# Designing a nanobody against an Erysipelotrichales copper chaperone

The target, a copper chaperone from Erysipelotrichales: MKLTTYTVEGMTCMHCVHHVTTALKEVPGVSDAKVSLAEKTALVSADETVGFAALKASVEDAGYQLIQK

The starting nanobody, numbered sequentially rather than by an antibody scheme: QVQLQESGGGLVQAGGSLRLSCAASGGTSSIAYMAWFRQAPGKAREFAAGINVRFGWTDYEDSVKGRFTISRDNAKNTMYLQMNSLKPEDTAVYYCAAKNSRRYSDIFDEDKYDYWGKGTQVTVSS

Co-folded model of the target and the binder:
């Protein structure tokens, strides 16, 4: 398992936090995602094989932006 | 080109139900979000309900929550709006709209929608 922190843009409320959390957890190999509205971050626990591109694509389909720090 | 075609409008008594359909055709693979807007006589066109194409998450204007249900059949590229417990204030032209932009913050802004149907009249009599 690898922990990675990403920046999330476009969140304005806790409803948005739920969207981003769900989108990240739907990516195969993700075990957990902790999303912070205040910090504009997502802490993602995932297999080493999970790439940024898959996470980014899922978050973008949910209506937000994922940025690699 | 993406084309949107509404159907199912009509005249109904208060308390009644209608089901609207919006069939999408053309290059629909880029559509990220679909919505129903409505325009009551003498008023601005406003968001009523919407659906995220990939995740199926729905959004509703407060005045229609619990009465309207939006859904989508991915295989048919068709969006539906089930309207129950209709009130005279629901009288409007209902427009199907779709946008390529994935930005969730834009869903209420009609200027952010790329494709529009011609609209279907819904009239609710007292």
């Amino acid at each position: 398992m690898k922990l990675t922190t990403y920046t999330v843009e476009g969140m304005t409320c806790m409803h948005c936090v739920h969207h981003v959390t769900t989108a990240l957890k739907e990516v195969p190999g993700v075990s957990d995602a902790k999303v912070s509205l205040a910090e504009k971050t997502a802490l993602v626990s995932a297999d080493e094989t999970v790439g940024f591109a898959a996470l980014k694509a899922s978050v973008e389909d949910a209506g937000y932006q994922l940025i690699q720090k | 080109q993406v084309q949107l075609q509404e159907s199912g409008g009509g005249l109904v008594q208060a308390g009644g139900s209608l089901r609207l359909s919006c069939a999408a055709s053309g290059g629909t693979s880029s559509i990220a979000y679909m919505a129903w807007f409505r325009q009551a006589p003498g008023k601005a066109r406003e968001f009523a309900a919407g659906i995220n194409v990939r995740f199926g998450w729905t959004d509703y204007e407060d005045s229609v929550k619990g009465r309207f249900t939006i859904s989508r059949d991915n295989a048919k590229n068709t969006m539906y709006l089930q309207m129950n417990s209709l009130k005279p204030e629901d009288t409007a032209v209902y427009y199907c709209a779709a946008k390529n932009s994935r930005r969730y913050s834009d869903i209420f802004d009609e200027d952010k929608y790329d494709y529009w149907g011609k609209g279907t009249q819904v009239t609710v009599s007292s």

All structures and outcomes described here are computed predictions that have not been verified by measurement.

## Candidate 1: N52→T

The binder's N52, in CDR2, made a hydrogen bond to the backbone of target D61. Replacing it with threonine brought a predicted loss in complex formation. The variant could not be placed on the target with confidence. Threonine branches early and holds its polar group closer to the main chain, so it probably could not reproduce that bond.

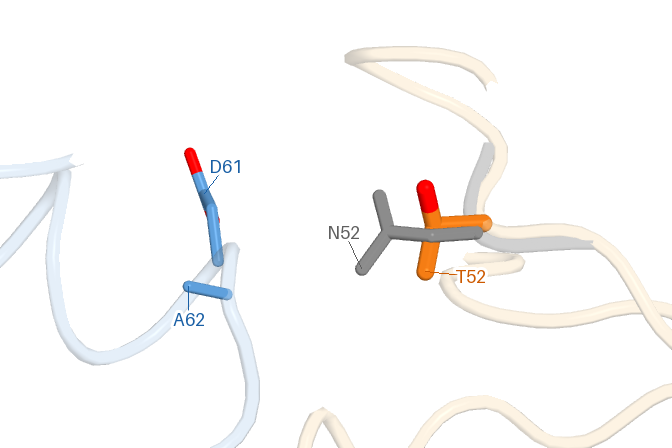
N52→T laid onto the earlier pose, with the old side chain gray, the new one orange, and target D61 and A62 blue. Throughout, dashed lines are the polar contacts of just the one model drawn; only those that persist from model to model count as bonds in the text.

## Candidate 2: Y104→E

In CDR3, Y104 lay against target H19, G63 and Y64, with a main-chain hydrogen bond to G63. The model suggested that glutamate here left recognition of the target about the same. Yet E104 only grazed target G10, and the binder's R102 stopped packing against target D61. The contacts did not explain why this cost so little. The working design kept its tyrosine.

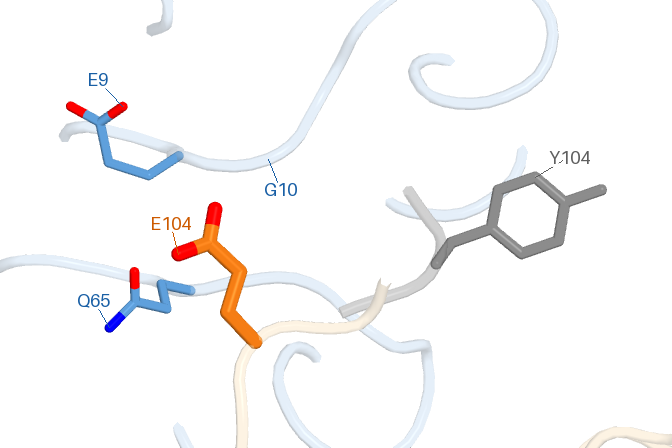
Y104→E with the old binder laid onto the new pose, beside target E9, G10 and Q65.

## Candidate 3: D59→E

The binder was altered by D59→E, lengthening a CDR2 side chain that only brushed target H15. Its predicted grip tightened. E59 formed a hydrogen bond to H15, although the binder's R54 no longer rested against target S58. The extra methylene probably brought the carboxylate within reach of the imidazole. This became the working design.

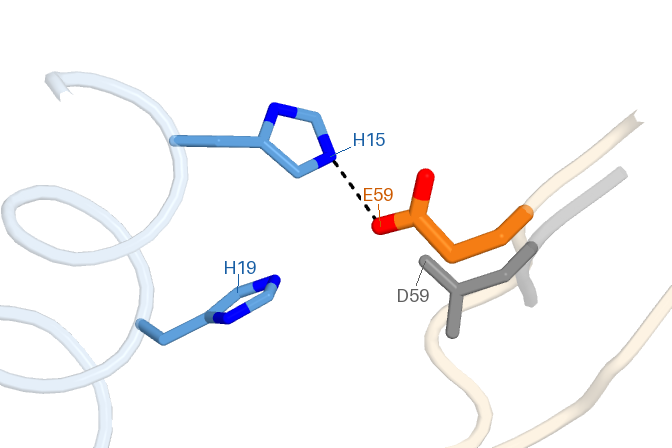
D59→E beside target H15 and H19.

## Candidate 4: W57→F

W57, in CDR2, covered target H19, T22 and A62, all helical residues. Substituting phenylalanine had no appreciable effect on modelled binding. F57 touched the same residues, suggesting that a single aromatic ring could do the work of the indole. With no clear gain, the substitution was not adopted here.

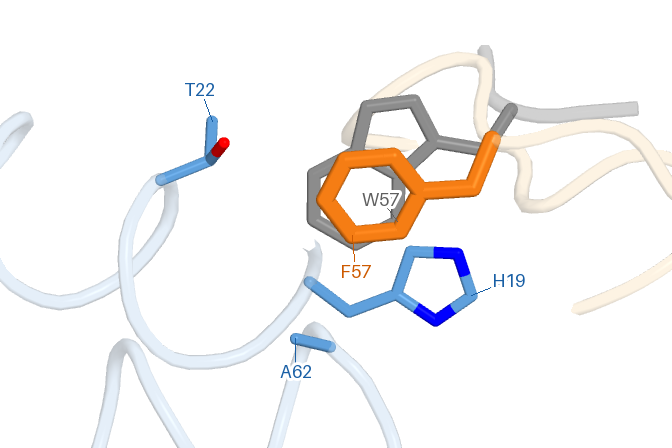
W57→F with target H19, T22 and A62.

## Candidate 5: T58→K

The binder's T58, also in CDR2, had no consistent contact with the target. What lysine produced there was much weaker predicted binding. No reliable pose emerged, and no lost contact accounted for that. Threonine may have supported the local fold, or the long, charged lysine may have disturbed its neighbours.

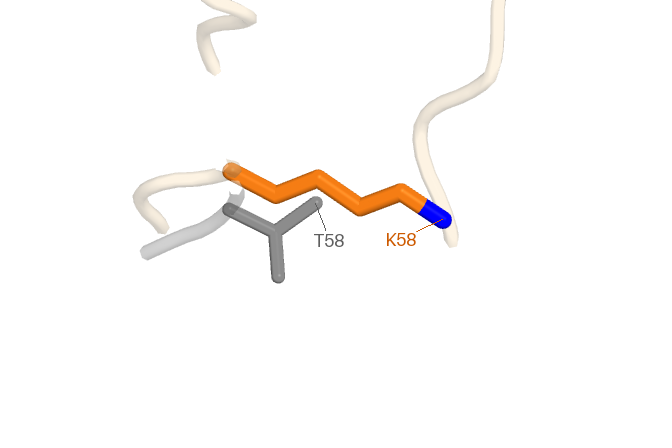
T58→K, with no target residue near enough to be drawn.

## Candidate 6: R102→K

R102, in CDR3, lay against target E60 and D61 and formed salt bridges with both. The computed consequence of changing it to lysine was a gain in complex formation. K102 kept the packing against E60 and the salt bridge to D61. No added contact explained the gain, though the smaller charged group may have fitted this acidic patch more easily. K102 joined E59 in the working design.

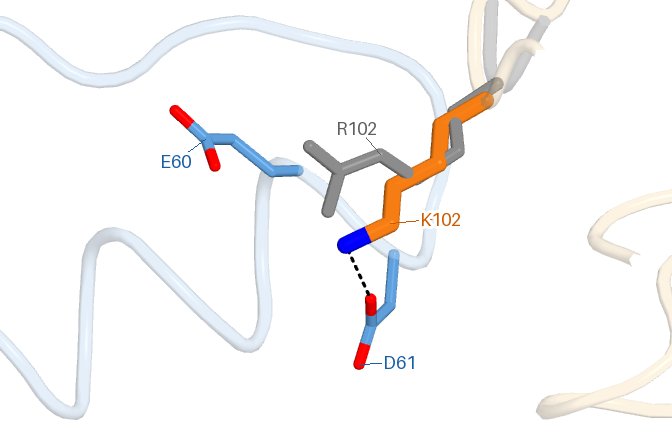
R102→K beside target E60 and D61.

## Candidate 7: F55→T

The ring of F55, in CDR2, sat among target A23, E26, D61 and A62, spanning two helical stretches. The model suggested that threonine here severely hindered recognition. It found no convincing arrangement of the complex, probably because a small polar side chain could not fill the space the ring had occupied.

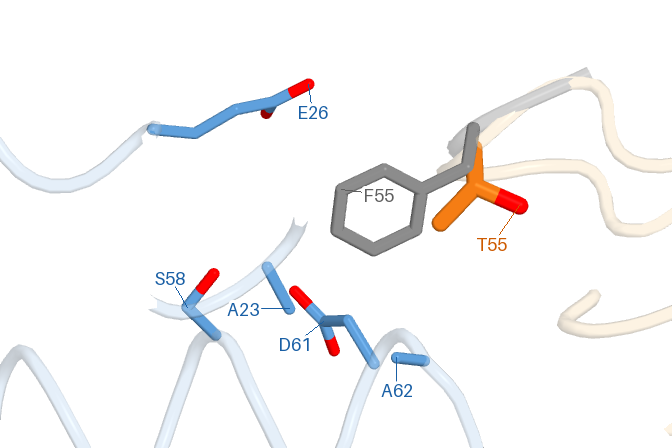
F55→T laid onto the earlier pose, among target A23, E26, S58, D61 and A62.

## Candidate 8: Y33→L

The binder was altered in CDR1 by Y33→L, replacing a tyrosine hydrogen-bonded to the backbone of target A62. Its predicted grip loosened greatly, and its position on the target became uncertain. Leucine has neither the hydroxyl nor the aromatic ring, and either loss could have been responsible.

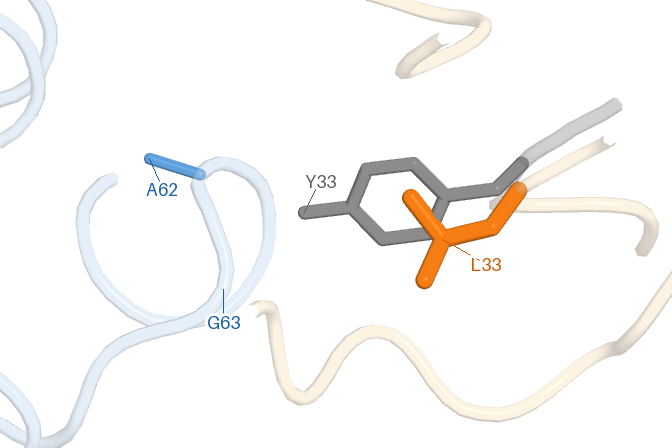
Y33→L near target A62 and G63.

## Candidate 9: W57→L

Leucine replaced the binder's W57, which still lay over target H19, T22 and A62. This sharply weakened modelled binding. L57 held on to H19 alone. Since phenylalanine had kept the whole patch, hydrophobicity by itself seemed insufficient, and a broad, flat ring was probably needed to span these residues.

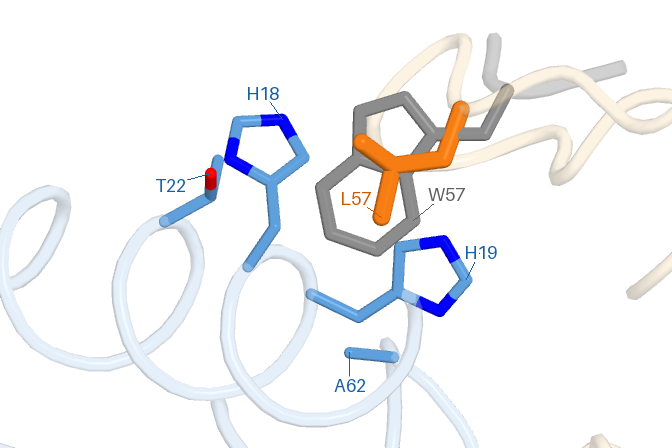
W57→L with target H18, H19, T22 and A62.

## Candidate 10: E59→S

Serine replaced the binder's E59, the hydrogen-bond partner of target H15. The result was far weaker predicted binding, with no well-defined pose. Serine can form hydrogen bonds, but it is uncharged and much shorter, consistent with this position needing a carboxylate that reaches the histidine.

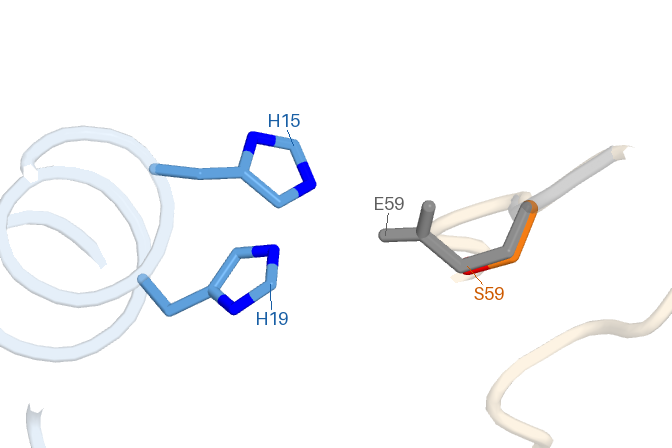
E59→S laid onto the earlier pose, beside target H15 and H19.

## Candidate 11: W57→F

W57→F came up again, now in a binder carrying K102, with the tryptophan still against target H19, T22 and A62. This time the predicted consequence was a gain in complex formation. F57 met the same residues, so the contacts did not explain the improvement. Only position 102 distinguished this sequence from candidate 4. The two sites may have been coupled, or the difference may have reflected variation between predictions. F57 was carried forward with E59 and K102.

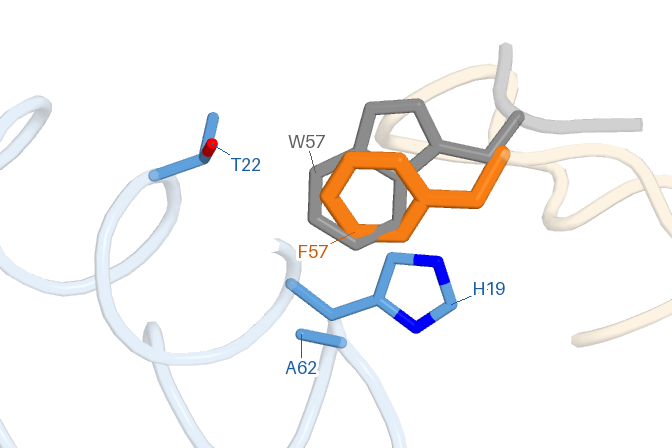
W57→F beside target H19, T22 and A62.

## Candidate 12: N52→Y

Tyrosine replaced the binder's N52, which was hydrogen-bonded to the backbone of target D61. According to the model, this strongly hindered recognition, and no trustworthy pose remained. The ring was probably too bulky for a site so near the target's main chain. Together with the threonine result, this pointed to a need for asparagine's particular size and bonding geometry.

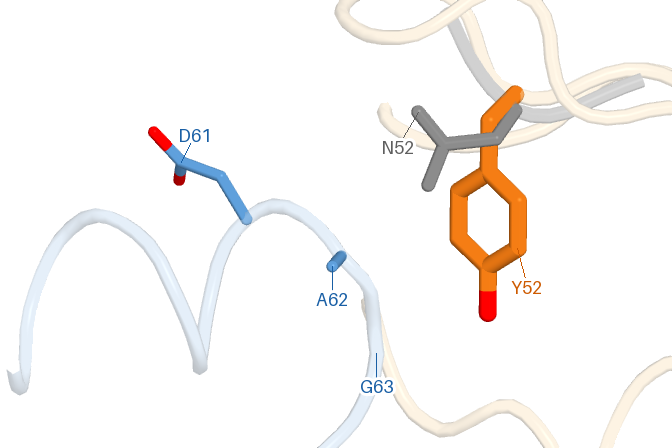
N52→Y near target D61, A62 and G63.

## Candidate 13: Y104→H

The binder was altered by Y104→H, at a tyrosine that now touched target C16, H19, G63 and Y64. Its predicted grip stayed much as it was. H104 lost C16 and H19 but kept the packing against G63 and Y64, along with the main-chain hydrogen bond to G63. As glutamate had also been tolerated, this side chain seemed to matter less than its contacts implied. Y104 stayed in the working design.

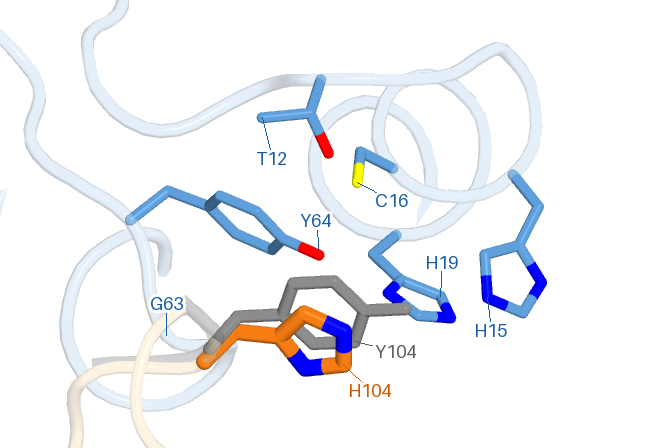
Y104→H among target T12, H15, C16, H19, G63 and Y64.

## Candidate 14: R54→I

In the working design, R54 of CDR2 formed salt bridges with target E26 and D61 and leaned on D61. Substituting isoleucine greatly weakened computed binding, leaving no dependable placement. A short hydrocarbon side chain cannot link two carboxylates, and it probably left their charge poorly compensated.

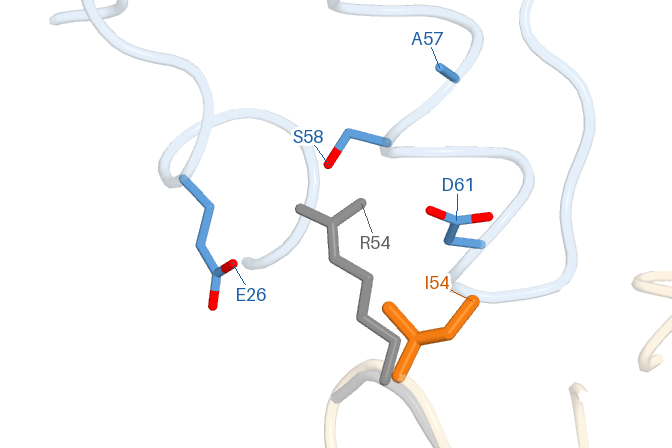
R54→I laid onto the earlier pose, with target E26, A57, S58 and D61.

## Candidate 15: K102→T

The binder's K102 ran alongside target E60 and paired with the charge of target D61. What threonine produced here was much weaker predicted binding. The model could not settle on a complex. Arginine and lysine had both supported the salt bridge, so length and positive charge were the likely requirements.

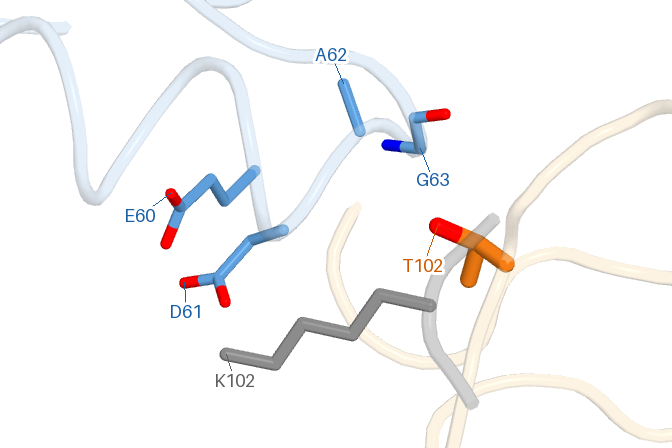
K102→T laid onto the earlier pose, with target E60, D61, A62 and G63.

## Candidate 16: R54→N

Asparagine replaced the binder's R54, the bridge between target E26 and D61. The predicted consequence for complex formation was a large loss, with no credible pose. A neutral polar residue had thus fared like a hydrophobic one, suggesting that arginine's charge, its reach or both were what counted.

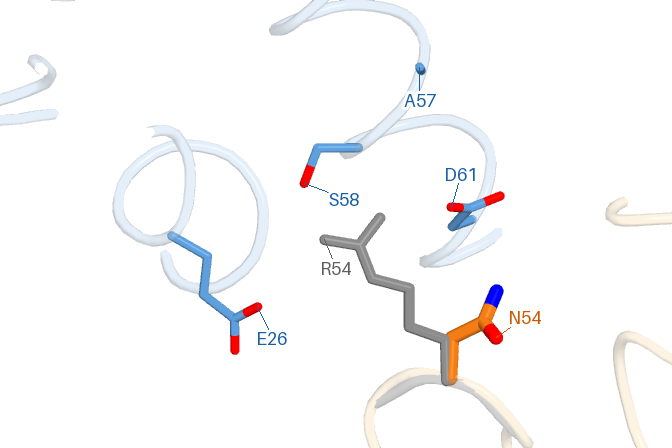
R54→N laid onto the earlier pose, with target E26, A57, S58 and D61.

## Candidate 17: F57→Q

Glutamine replaced the binder's F57, whose ring rested on target H19, T22 and A62. The model suggested that this badly hindered recognition, and it could not position the variant reliably. A flexible, polar side chain presumably offered little of the flat surface that tryptophan and phenylalanine shared.

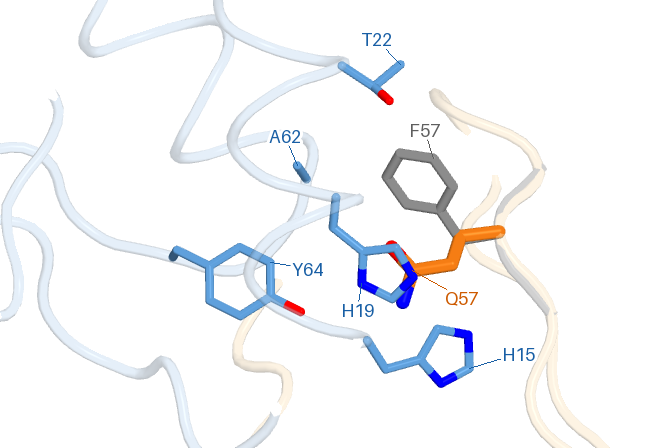
F57→Q laid onto the earlier pose, among target H15, H19, T22, A62 and Y64.

## Candidate 18: E59→T

The binder was altered by E59→T, at the glutamate hydrogen-bonded to target H15. Its predicted grip loosened. T59 made no persistent contact with the target and, like aspartate and serine, was probably too short to engage the histidine. E59 was retained.

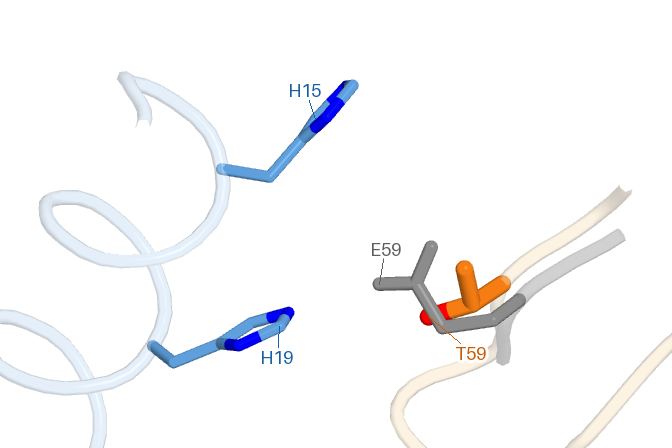
E59→T beside target H15 and H19.

## The final design and what this target favors

The best design was candidate 11, carrying W57→F + D59→E + R102→K. It was predicted to bind far better than the starting nanobody, with moderate confidence in the modelled interface.

Its sequence: QVQLQESGGGLVQAGGSLRLSCAASGGTSSIAYMAWFRQAPGKAREFAAGINVRFGFTEYEDSVKGRFTISRDNAKNTMYLQMNSLKPEDTAVYYCAAKNSKRYSDIFDEDKYDYWGKGTQVTVSS

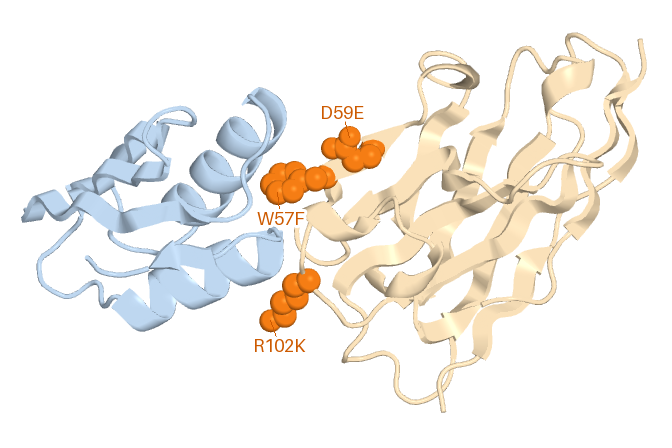
The final complex, with the target pale blue, the binder pale orange, and the side chains from W57→F + D59→E + R102→K as orange spheres.

The predictions favored an interface carried mainly by CDR2 and refined by conservative substitutions. The target's helical surface called for aromatic rings at binder positions 55 and 57, the first over target A23, E26, D61 and A62 and the second over target H19, T22 and A62. At 57, phenylalanine matched tryptophan in one background and surpassed it in another.

The target's acidic residues favored long, positive side chains on the binder: arginine at 54 for E26 and D61, and lysine ahead of arginine at 102 for E60 and D61. Target H15 was best served by the reach of glutamate at binder position 59. The binder's N52 and Y33, which bonded to the target backbone at D61 and A62, were best left in place, whereas position 104 accepted both glutamate and histidine without benefit.

The predictions argued against replacing the rings at binder positions 33, 55 or 57 with nonaromatic residues, putting short neutral side chains at 54, 59 or 102, and adding branching or bulk at 52. They also disfavored lysine at 58, even though the original threonine had no lasting contact with the target.